How does an antibody hold a surface where greasy and charged side chains sit side by side? This site on Hfq, a bacterial RNA-binding protein, mixes proline, valine and phenylalanine with arginines and glutamates, spread mostly over strands and loops. Covering such a surface displaces water, and any polar group buried along the way needs a new partner.

The target sequence is: MKASYNIQDHFLNQLRKEMVPTTVFLVSGFQIRGVIKSFDNFTVIVESEGRQQLIYKHAISTFSPARNVTLYEPDAVEVTEG

The starting antibody Fv is: VH: EVQLQESGAELMKPGASVKISCKATGYTYTNVFNEWIKQRPGHSLEWIGEIFLNKGYTYYNEKVKGKVTFTADASSNTAYMQLSSLTSEDSAVYYCARKYQGKMYWGQGTTLTVSS VL: DIELTQSPATLSVTPGDSVSLSCRASQSVRINLHWYQQKSHESPRLLIKYANRLQSGIPSRFSGSGSGTDFTLSINSVETEDFGVYFCQQTNNYPITFGGGTKLDIK

A model of the two together, with the target as the first chain:
């Protein structure tokens, strides 16, 4: 099994770990300002105003953090080459 | 019952500093912004900025940079705003506000009078 | 900064009248426009959030409409408890800004 890089997972994980307040813009035009609590390939759980919501990623257009997070791509994943 | 309790009225001399507090009771949730709003007599509401209680992340209106400093004590659910180098322009009522479970809560307001 | 212009500055009415208060933004705030009531010597009270969503506990005679740059707060059959100052607020862009207010006076 080889490691892979996923920019989306790294970004969301940084937002979750640092508890960065984030505005989640929905494709419907509605927005939710909260903290990313967890996510998987299809969903994101956002805690906003003391309530949690599970949001399907296909309903999200943009994540807009209230502050920049450190985001860097790892070196190329070459472990499969040995 | 959720309440925001601000510290009491202050009478200050020009050049001094003051620290206003805003404590929430009735819940222990700290993943919340505490908003600070200024209102001078006869004027509209002015957004000063906000602090995210849990992590202390701050956002200031550019117009007040250098004048105000926000801090927070998440364990006591309290936000603080310090105003420095006071002038008569700082005389106002200062409100805190927070959103929780679909409702917005306001402190009672702290009246600051800077006597010239 | 997004400027919010409220009109009229003052509106004198008799209880039972229906009124509309205007808030115009200098650029689109989409639906991120909220309405507050403030009575003398009191903290502001949220009436309407996101242009048209009535806050819990607010009488149904209050309603909001609009999107983008032009917004209206409507009060159907004003009651004596309704007079005070009404502010609009936008939360679409930092810094958060408020309108200058409309004073609703009893005639």
């Amino acid at each position: 099994m080889k490691a892979s890089y996923n920019i989306q997972d790294h970004f969301l994980n940084q937002l979750r770990k640092e508890m960065v307040p984030t505005t989640v813009f929905l494709v419907s035009g509605f927005q939710i300002r909260g903290v990313i609590k967890s996510f998987d390939n299809f969903t994101v759980i956002v805690e906003s105003e003391g309530r949690q919501q599970l949001i399907y990623k296909h309903a999200i257009s943009t994540f807009s953090p209230a502050r920049n997070v450190t985001l860097y791509e790892p070196d190329a994943v070459e472990v499969t080459e040995g | 019952e959720v309440q925001l309790q601000e510290s009491g009225a202050e009478l200050m001399k020009p050049g001094a500093s003051v620290k206003i507090s805003c404590k929430a009771t009735g819940y222990t949730y700290t993943n919340v912004f505490n908003e600070w709003i200024k209102q001078r007599p006869g004027h509209s509401l002015e957004w000063i900025g906000e602090i995210f209680l849990n992590k202390g992340y701050t956002y200031y209106n550019e117009k007040v940079k250098g004048k105000v400093t926000f801090t927070a004590d998440a364990s006591s659910n309290t936000a603080y705003m310090q105003l420095s180098s006071l002038t008569s322009e700082d005389s106002a009522v200062y409100y805190c506000a927070r959103k929780y479970q679909g409702k917005m809560y306001w402190g009672q307001g702290t009246t600051l009078t800077v006597s010239s | 900064d997004i400027e919010l212009t409220q009109s009229p500055a003052t509106l004198s009415v008799t209880p039972g009248d229906s009124v509309s208060l205007s808030c115009r933004a200098s650029q689109s705030v989409r639906i991120n426009l909220h309405w507050y009531q403030q009575k003398s010597h009191e903290s502001p009270r949220l009436l309407i959030k996101y242009a048209n969503r009535l806050q819990s506990g607010i009488p149904s005679r209050f309603s909001g409409s609009g999107s983008g740059t032009d917004f209206t707060l409507s009060i159907n059959s004003v009651e004596t408890e309704d007079f005070g100052v009404y502010f609009c607020q936008q939360t679409n862009n930092y810094p958060i800004t408020f309108g200058g207010g409309t004073k609703l006076d009893i005639k």

Heavy-chain residues carry the prefix H:, light-chain residues carry L:, and target residues have no prefix. Numbering runs sequentially along each chain. All structures and outcomes here come from computation, with nothing measured at the bench. Each round alters the parent sequence, meaning the best design so far, and only improvements are carried forward.

Round 1 changes H:Phe52 to Leu in CDR-H2, where the ring rests against Pro21 and Val35. Relative to the parent sequence, predicted binding deteriorates sharply. The variant cannot be placed reliably on the target. Leucine is also hydrophobic, so this patch probably needs the breadth or flatness of a ring.

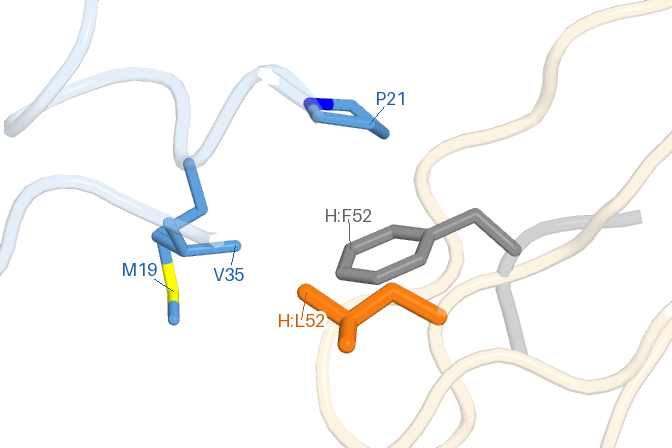
H:Phe52 to Leu, with the old side chain in gray, the new one in orange, and target residues Met19, Pro21 and Val35 in blue. Throughout, dashed lines are the polar contacts of just the one model drawn; a bond that most other predictions lack is treated as absent in the text.

Round 2 changes H:Tyr59 to Arg. The tyrosine lies against Ala66 and hydrogen bonds to its backbone. Per the model, this probably leaves affinity about the same, and the parent sequence stays. Arginine only grazes Pro65 and Ala66, suggesting that the tyrosine's bond contributes little.

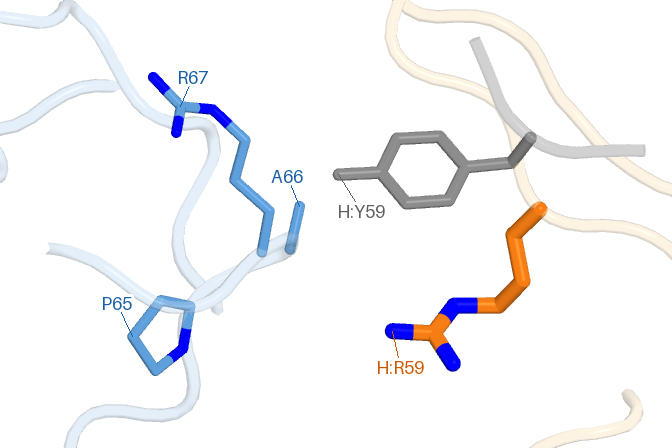
H:Tyr59 to Arg, beside Pro65, Ala66 and Arg67.

Round 3 combines H:Asn31 to Val, H:Lys55 to His and H:Gly102 to Arg. The asparagine hydrogen bonds to Glu47, the lysine leans on Met19, and the glycine backbone bonds to Glu49. This variant's modelled binding is weaker than that of the parent sequence.

Valine contacts Val35 and Glu47 without the hydrogen bond. Histidine keeps Met19 and bonds to the Glu18 backbone, while L:Asn32 gains a bond to the Gly29 backbone. The new arginine lies against Arg51, positive beside positive. Repulsion and the lost glutamate bonds may outweigh the gains, though no single change can be blamed.

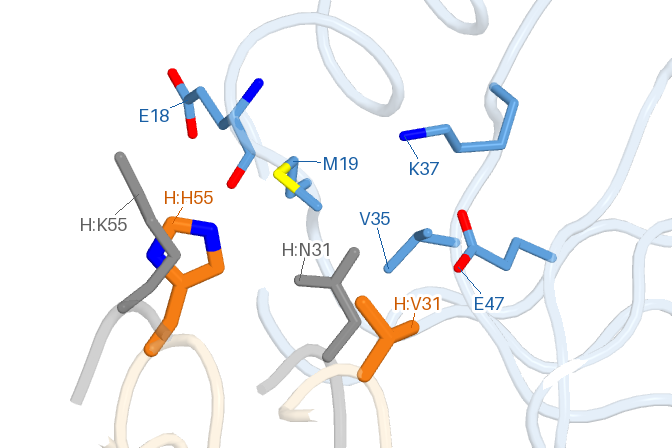
H:Asn31 to Val and H:Lys55 to His, with Glu18, Met19, Val35, Lys37 and Glu47.

Round 4 changes H:Tyr100 to Lys in CDR-H3, where the ring covers Gly50. The variant shows reduced predicted binding. Lysine merely brushes Glu49 and forms no salt bridge, although L:Asn32 again gains its bond to Gly29. Trading a packing contact for an unpaired charge is a plausible cost.

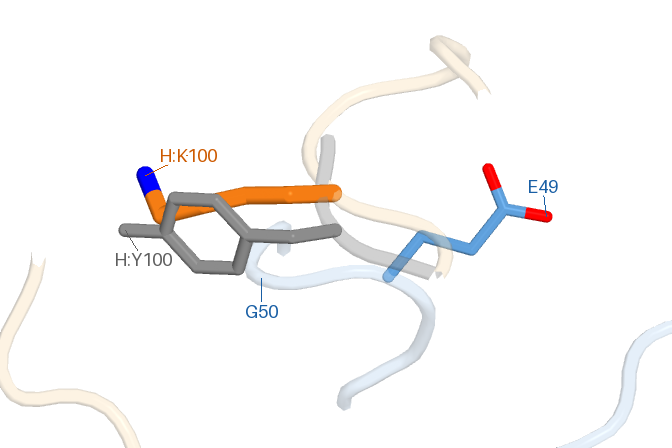
H:Tyr100 to Lys, near Glu49 and Gly50.

Round 5 changes H:Lys55 to Gly, removing the CDR-H2 side chain that leans on Met19. Computed binding improves, and H:Gly55 enters the parent sequence. Glycine has no lasting contact of its own, but H:Tyr57 gains a hydrogen bond to Arg67 and the L:Asn92 backbone gains one to Gln31, while H:Gly102 loses its bond to Glu49. A small, flexible residue may let the loop settle more favorably.

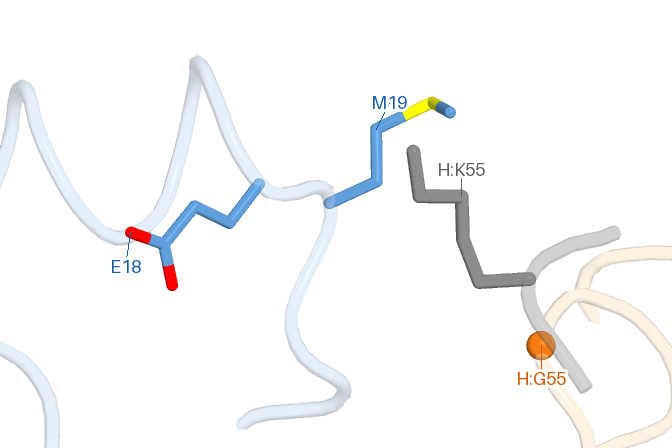
H:Lys55 to Gly, beside Glu18 and Met19.

Round 6 changes L:Ile31 to Pro in CDR-L1, where isoleucine sits against Gly29 and Phe30. Per the model, this probably boosts affinity, and the change is kept. Proline touches the same residues, so the contacts do not explain the gain. Its ring restricts the backbone and may hold the loop in a shape suited to this target strand.

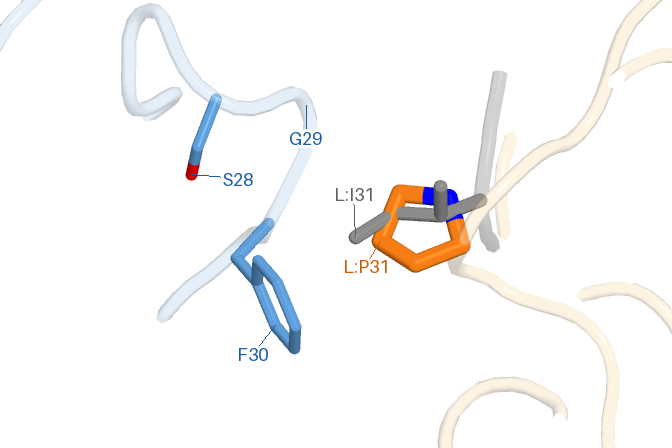
L:Ile31 to Pro, with Ser28, Gly29 and Phe30.

Round 7 brings H:Tyr29 to His, H:Tyr100 to Asn and L:Tyr94 to Lys. H:Tyr29 contacts and hydrogen bonds to both Glu47 and the Gly50 backbone, H:Tyr100 covers Gly50, and L:Tyr94 bonds to Arg33. The combination's predicted binding is stronger than that of the parent sequence, so all three are carried forward.

Locally, each looks like a loss. Histidine retains only its packing against Gly50, asparagine hardly reaches Glu49 and Gly50, and lysine puts a like charge near Arg33. Elsewhere, however, H:Asn31 settles against Glu47, H:Gln101 bonds to the Gly50 backbone, and H:Gly102 recovers its bond to Glu49. Smaller side chains may let the heavy-chain loops fit more closely, but the credit cannot be divided.

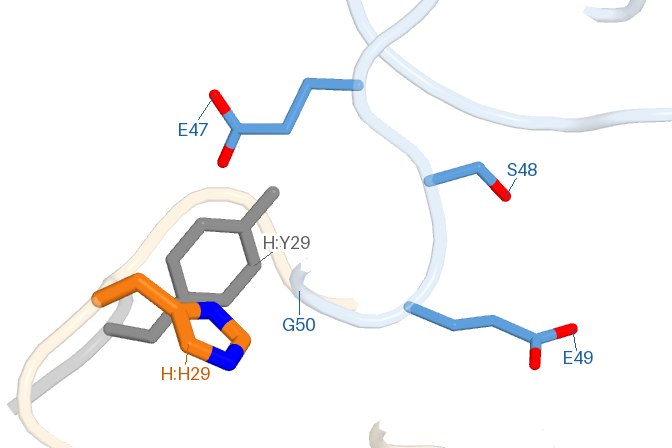
H:Tyr29 to His, with Glu47, Ser48, Glu49 and Gly50.

Round 8 changes L:Pro31 to Ala, replacing the ring that meets Gly29 and Phe30. The variant shows reduced binding in the model. Alanine just skims Phe30, even as L:Arg30 reaches Gly29 and the L:Thr91 backbone bonds to Gln31. Less contact surface and a looser backbone could both contribute.

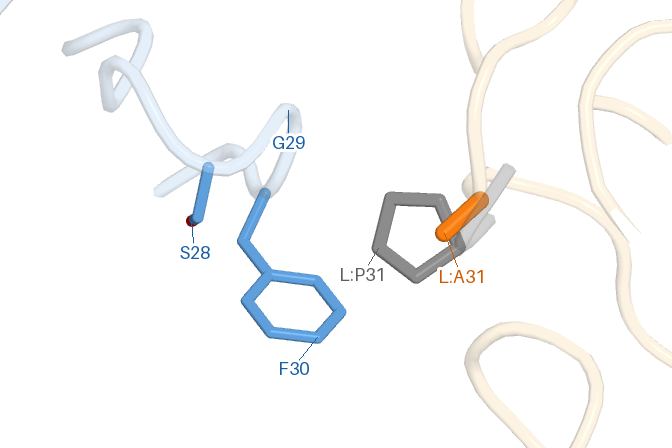
L:Pro31 to Ala, with Ser28, Gly29 and Phe30.

Round 9 changes H:Asn31 to Ser in CDR-H1. The asparagine now touches Val35 and Glu47 and hydrogen bonds to the latter. Predicted binding deteriorates. Serine still touches Glu47 but loses the bond and the Val35 contact, probably because it is too short. Valine lacks that same bond in round 3.

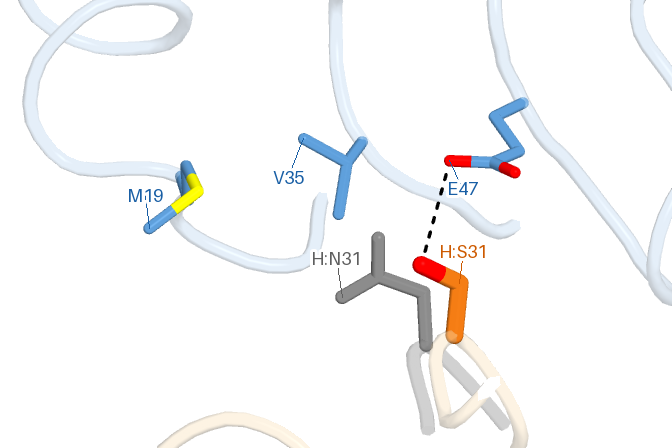
H:Asn31 to Ser, near Met19, Val35 and Glu47.

Round 10 combines H:Tyr57 to Asp, H:Gly102 to Tyr and L:Thr91 to Asn. H:Tyr57 spans Pro21, Ala66 and Arg67 and hydrogen bonds to the arginine, the glycine backbone bonds to Glu49, and the threonine grazes Gln31. Per the model, these changes probably lower affinity a great deal.

Aspartate keeps Pro21 and forms a salt bridge with Arg67 but gives up Ala66. L:Asn91 bonds to Gln31 through its backbone, and L:Asn32 bonds there too. The new tyrosine scarcely reaches Arg51. Although H:His29 and H:Asn100 now rest on Glu49, that glutamate loses its contact with H:Lys99 and its bonds to the H:Gln101 and H:Gly102 backbones. A disturbed CDR-H3 may be part of the cost, though the changes are not tested separately.

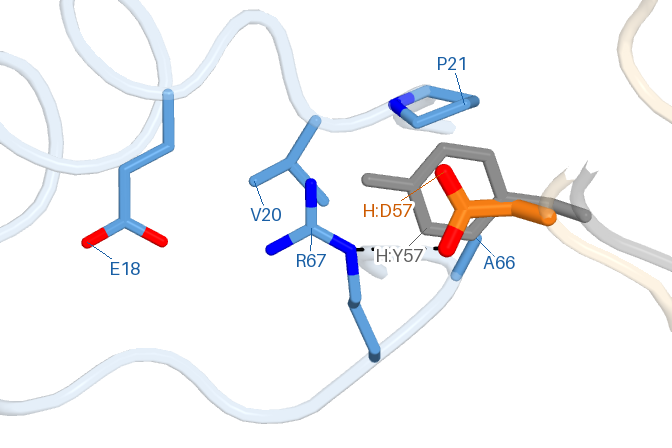
H:Tyr57 to Asp, with Glu18, Val20, Pro21, Ala66 and Arg67.

Round 11 makes the changes H:Tyr57 to Phe, H:Asn100 to Asp and L:Arg53 to Phe. The tyrosine covers Pro21, Ala66 and Arg67, the asparagine skims Glu49 and Gly50, and the CDR-L2 arginine lies on Phe30. Modelled binding is weaker than that of the parent sequence. H:Phe57 loses Ala66 and the hydrogen bond to Arg67, while the other positions keep their contacts. The missing hydroxyl is one suspect, and a new negative charge near Glu49 is another.

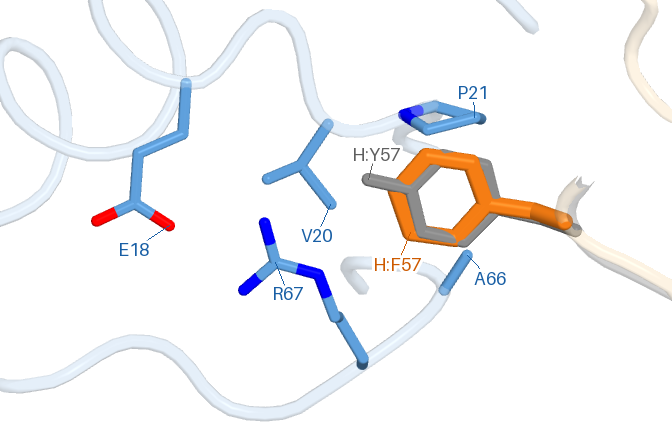
H:Tyr57 to Phe, with Glu18, Val20, Pro21, Ala66 and Arg67.

Round 12 changes H:Asn100 to Phe, at a position in only faint contact with Glu49 and Gly50. The variant shows essentially unchanged predicted binding, so asparagine stays. The ring does rest against both residues, but extra contact here apparently buys little.

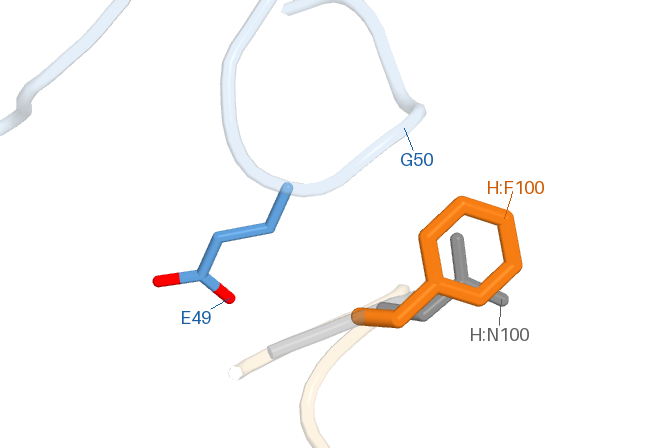
H:Asn100 to Phe, beside Glu49 and Gly50.

Round 13 changes H:Phe52 to Gly, deleting the side chain over Pro21 and Val35. Relative to the parent sequence, computed binding deteriorates severely. No dependable model of the complex emerges. Together with the leucine result, this suggests that the ring is a hydrophobic anchor.

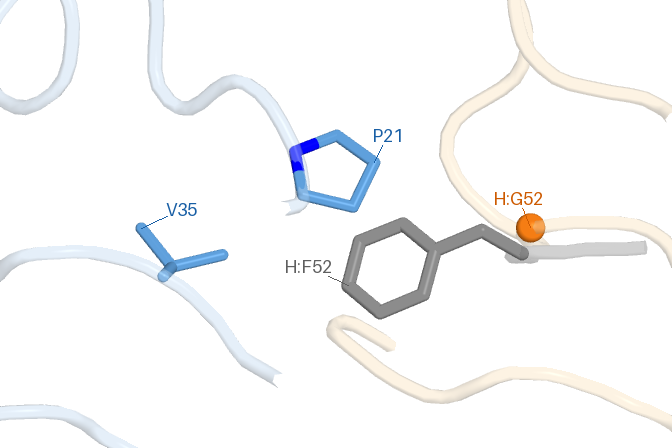
H:Phe52 to Gly, overlaid on the parent's pose with Pro21 and Val35.

Round 14 changes H:Lys99 to His in CDR-H3, where the lysine lies along Glu49. Per the model, this probably does not alter affinity much, and lysine stays. Histidine keeps the contact, and L:Lys49 gains a salt bridge to Glu49. Packing may matter more than charge at this position, or the new bridge may compensate.

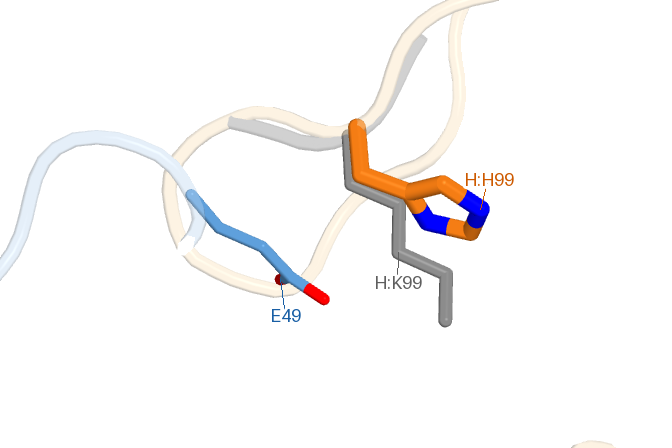
H:Lys99 to His, beside Glu49.

Round 15 changes L:Pro31 to Asp, again at the contact with Gly29 and Phe30. This variant's expected binding is far weaker than that of the parent sequence. Its placement is too uncertain to read contacts from. Aspartate likely adds to the loss of proline the cost of pressing a charge against a nonpolar surface.

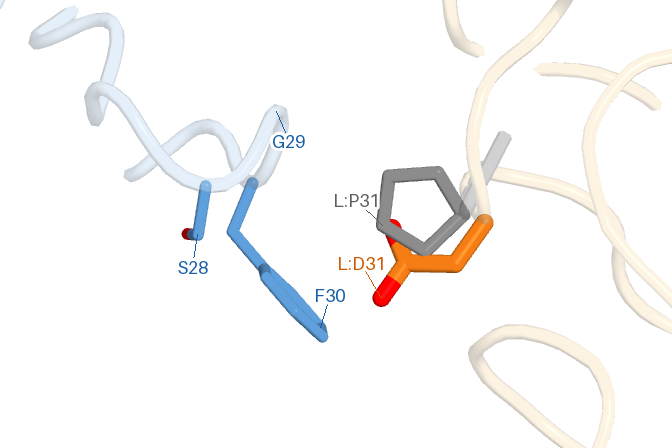
L:Pro31 to Asp, overlaid on the parent's pose with Ser28, Gly29 and Phe30.

Round 16 combines H:Phe33 to Leu, H:Asn54 to Asp and L:Thr91 to Asn. The phenylalanine sits against Pro21 and Arg33, while the asparagine and threonine lightly touch Met19 and Gln31, respectively. The variant shows greatly reduced predicted binding. The model finds no trustworthy arrangement for it. Losing a ring beside Pro21 would echo round 1, but the other changes could also be responsible.

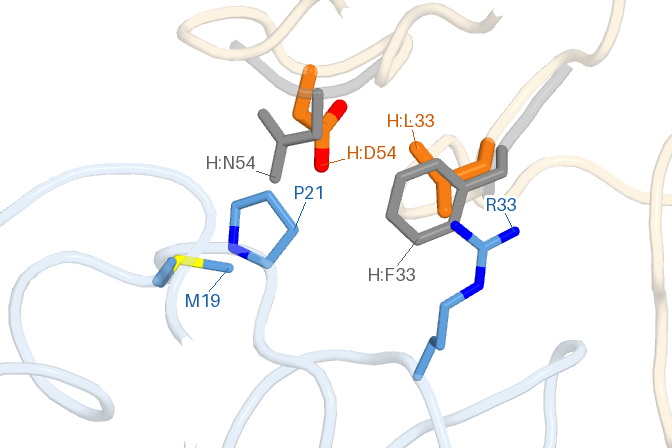
H:Phe33 to Leu and H:Asn54 to Asp, overlaid on the parent's pose with Met19, Pro21 and Arg33.

Round 17 changes H:His29 to Phe in CDR-H1, where histidine rests on Gly50. Predicted binding deteriorates steeply. Phenylalanine makes no persistent contact, and H:Gly102 loses its bond to Glu49. Since both tyrosine and histidine engage the target from here, a ring with a polar group may suit this acidic neighborhood better.

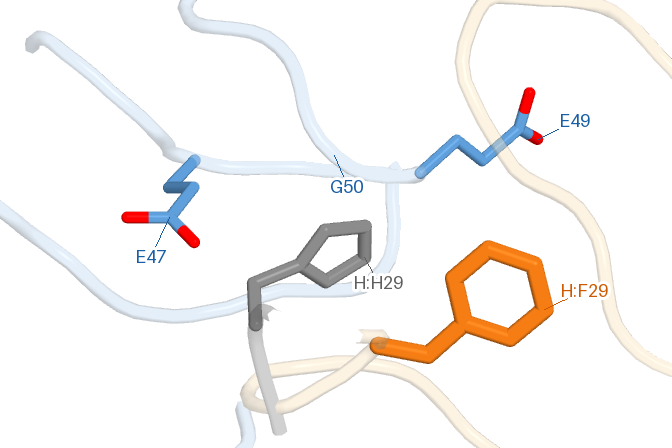
H:His29 to Phe, near Glu47, Glu49 and Gly50.

Round 18 changes L:Asn32 to Asp in CDR-L1, where the amide hydrogen bonds to the Gly29 backbone. Per the model, this probably lowers affinity by a wide margin. No reliable binding geometry remains. Aspartate has nearly the same shape but is charged and cannot donate a hydrogen bond, which would be costly if its partner is the backbone carbonyl.

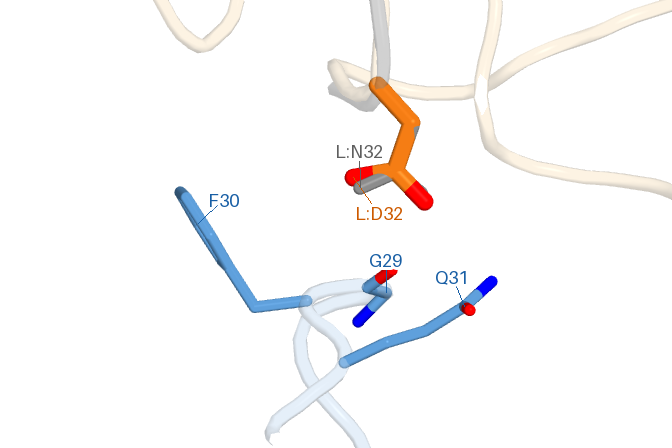
L:Asn32 to Asp, overlaid on the parent's pose with Gly29, Phe30 and Gln31.

The best design overall is the one from round 7, carrying H:Tyr29 to His, H:Lys55 to Gly, H:Tyr100 to Asn, L:Ile31 to Pro and L:Tyr94 to Lys. Its interface is modelled with confidence, and it is predicted to bind far better than the start.

Its sequence is: VH: EVQLQESGAELMKPGASVKISCKATGYTHTNVFNEWIKQRPGHSLEWIGEIFLNGGYTYYNEKVKGKVTFTADASSNTAYMQLSSLTSEDSAVYYCARKNQGKMYWGQGTTLTVSS VL: DIELTQSPATLSVTPGDSVSLSCRASQSVRPNLHWYQQKSHESPRLLIKYANRLQSGIPSRFSGSGSGTDFTLSINSVETEDFGVYFCQQTNNKPITFGGGTKLDIK

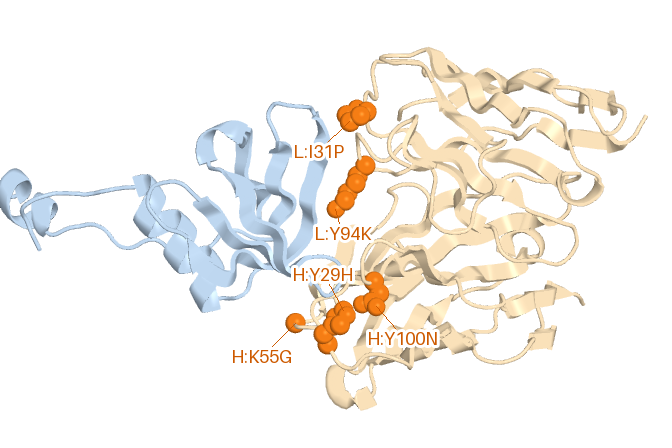
The whole final complex, with Hfq in pale blue, the antibody in pale orange, and side chains that differ from the start as orange spheres.

What does this site want from a binder? The predictions favor aromatic rings around Pro21 and Val35. The evidence is firmest for H:Phe52, while H:Phe33 and H:Tyr57, which also bonds to Arg67, are tested only in combinations. Nearby, the acidic H:Glu35 and H:Glu50 pair with Arg33, though neither is varied. Along Gly29 and Phe30, the favored partners are the rigid, nonpolar L:Pro31 and the neutral amide of L:Asn32.

Around Glu47, Glu49 and Gly50, the predictions favor the hydrogen-bonding reach of H:Asn31, the polar ring of H:His29, and close backbone contact from H:Gln101 and H:Gly102. Beside Met19, tiny H:Gly55 fares better than lysine. There is some freedom at H:Tyr59, H:Lys99 and H:Asn100, which tolerate arginine, histidine and phenylalanine, respectively. The changes to avoid, by these predictions, are shrinking H:Phe52 or H:Asn31, putting a purely nonpolar ring in place of H:His29, and setting an acidic side chain against Gly29 and Phe30.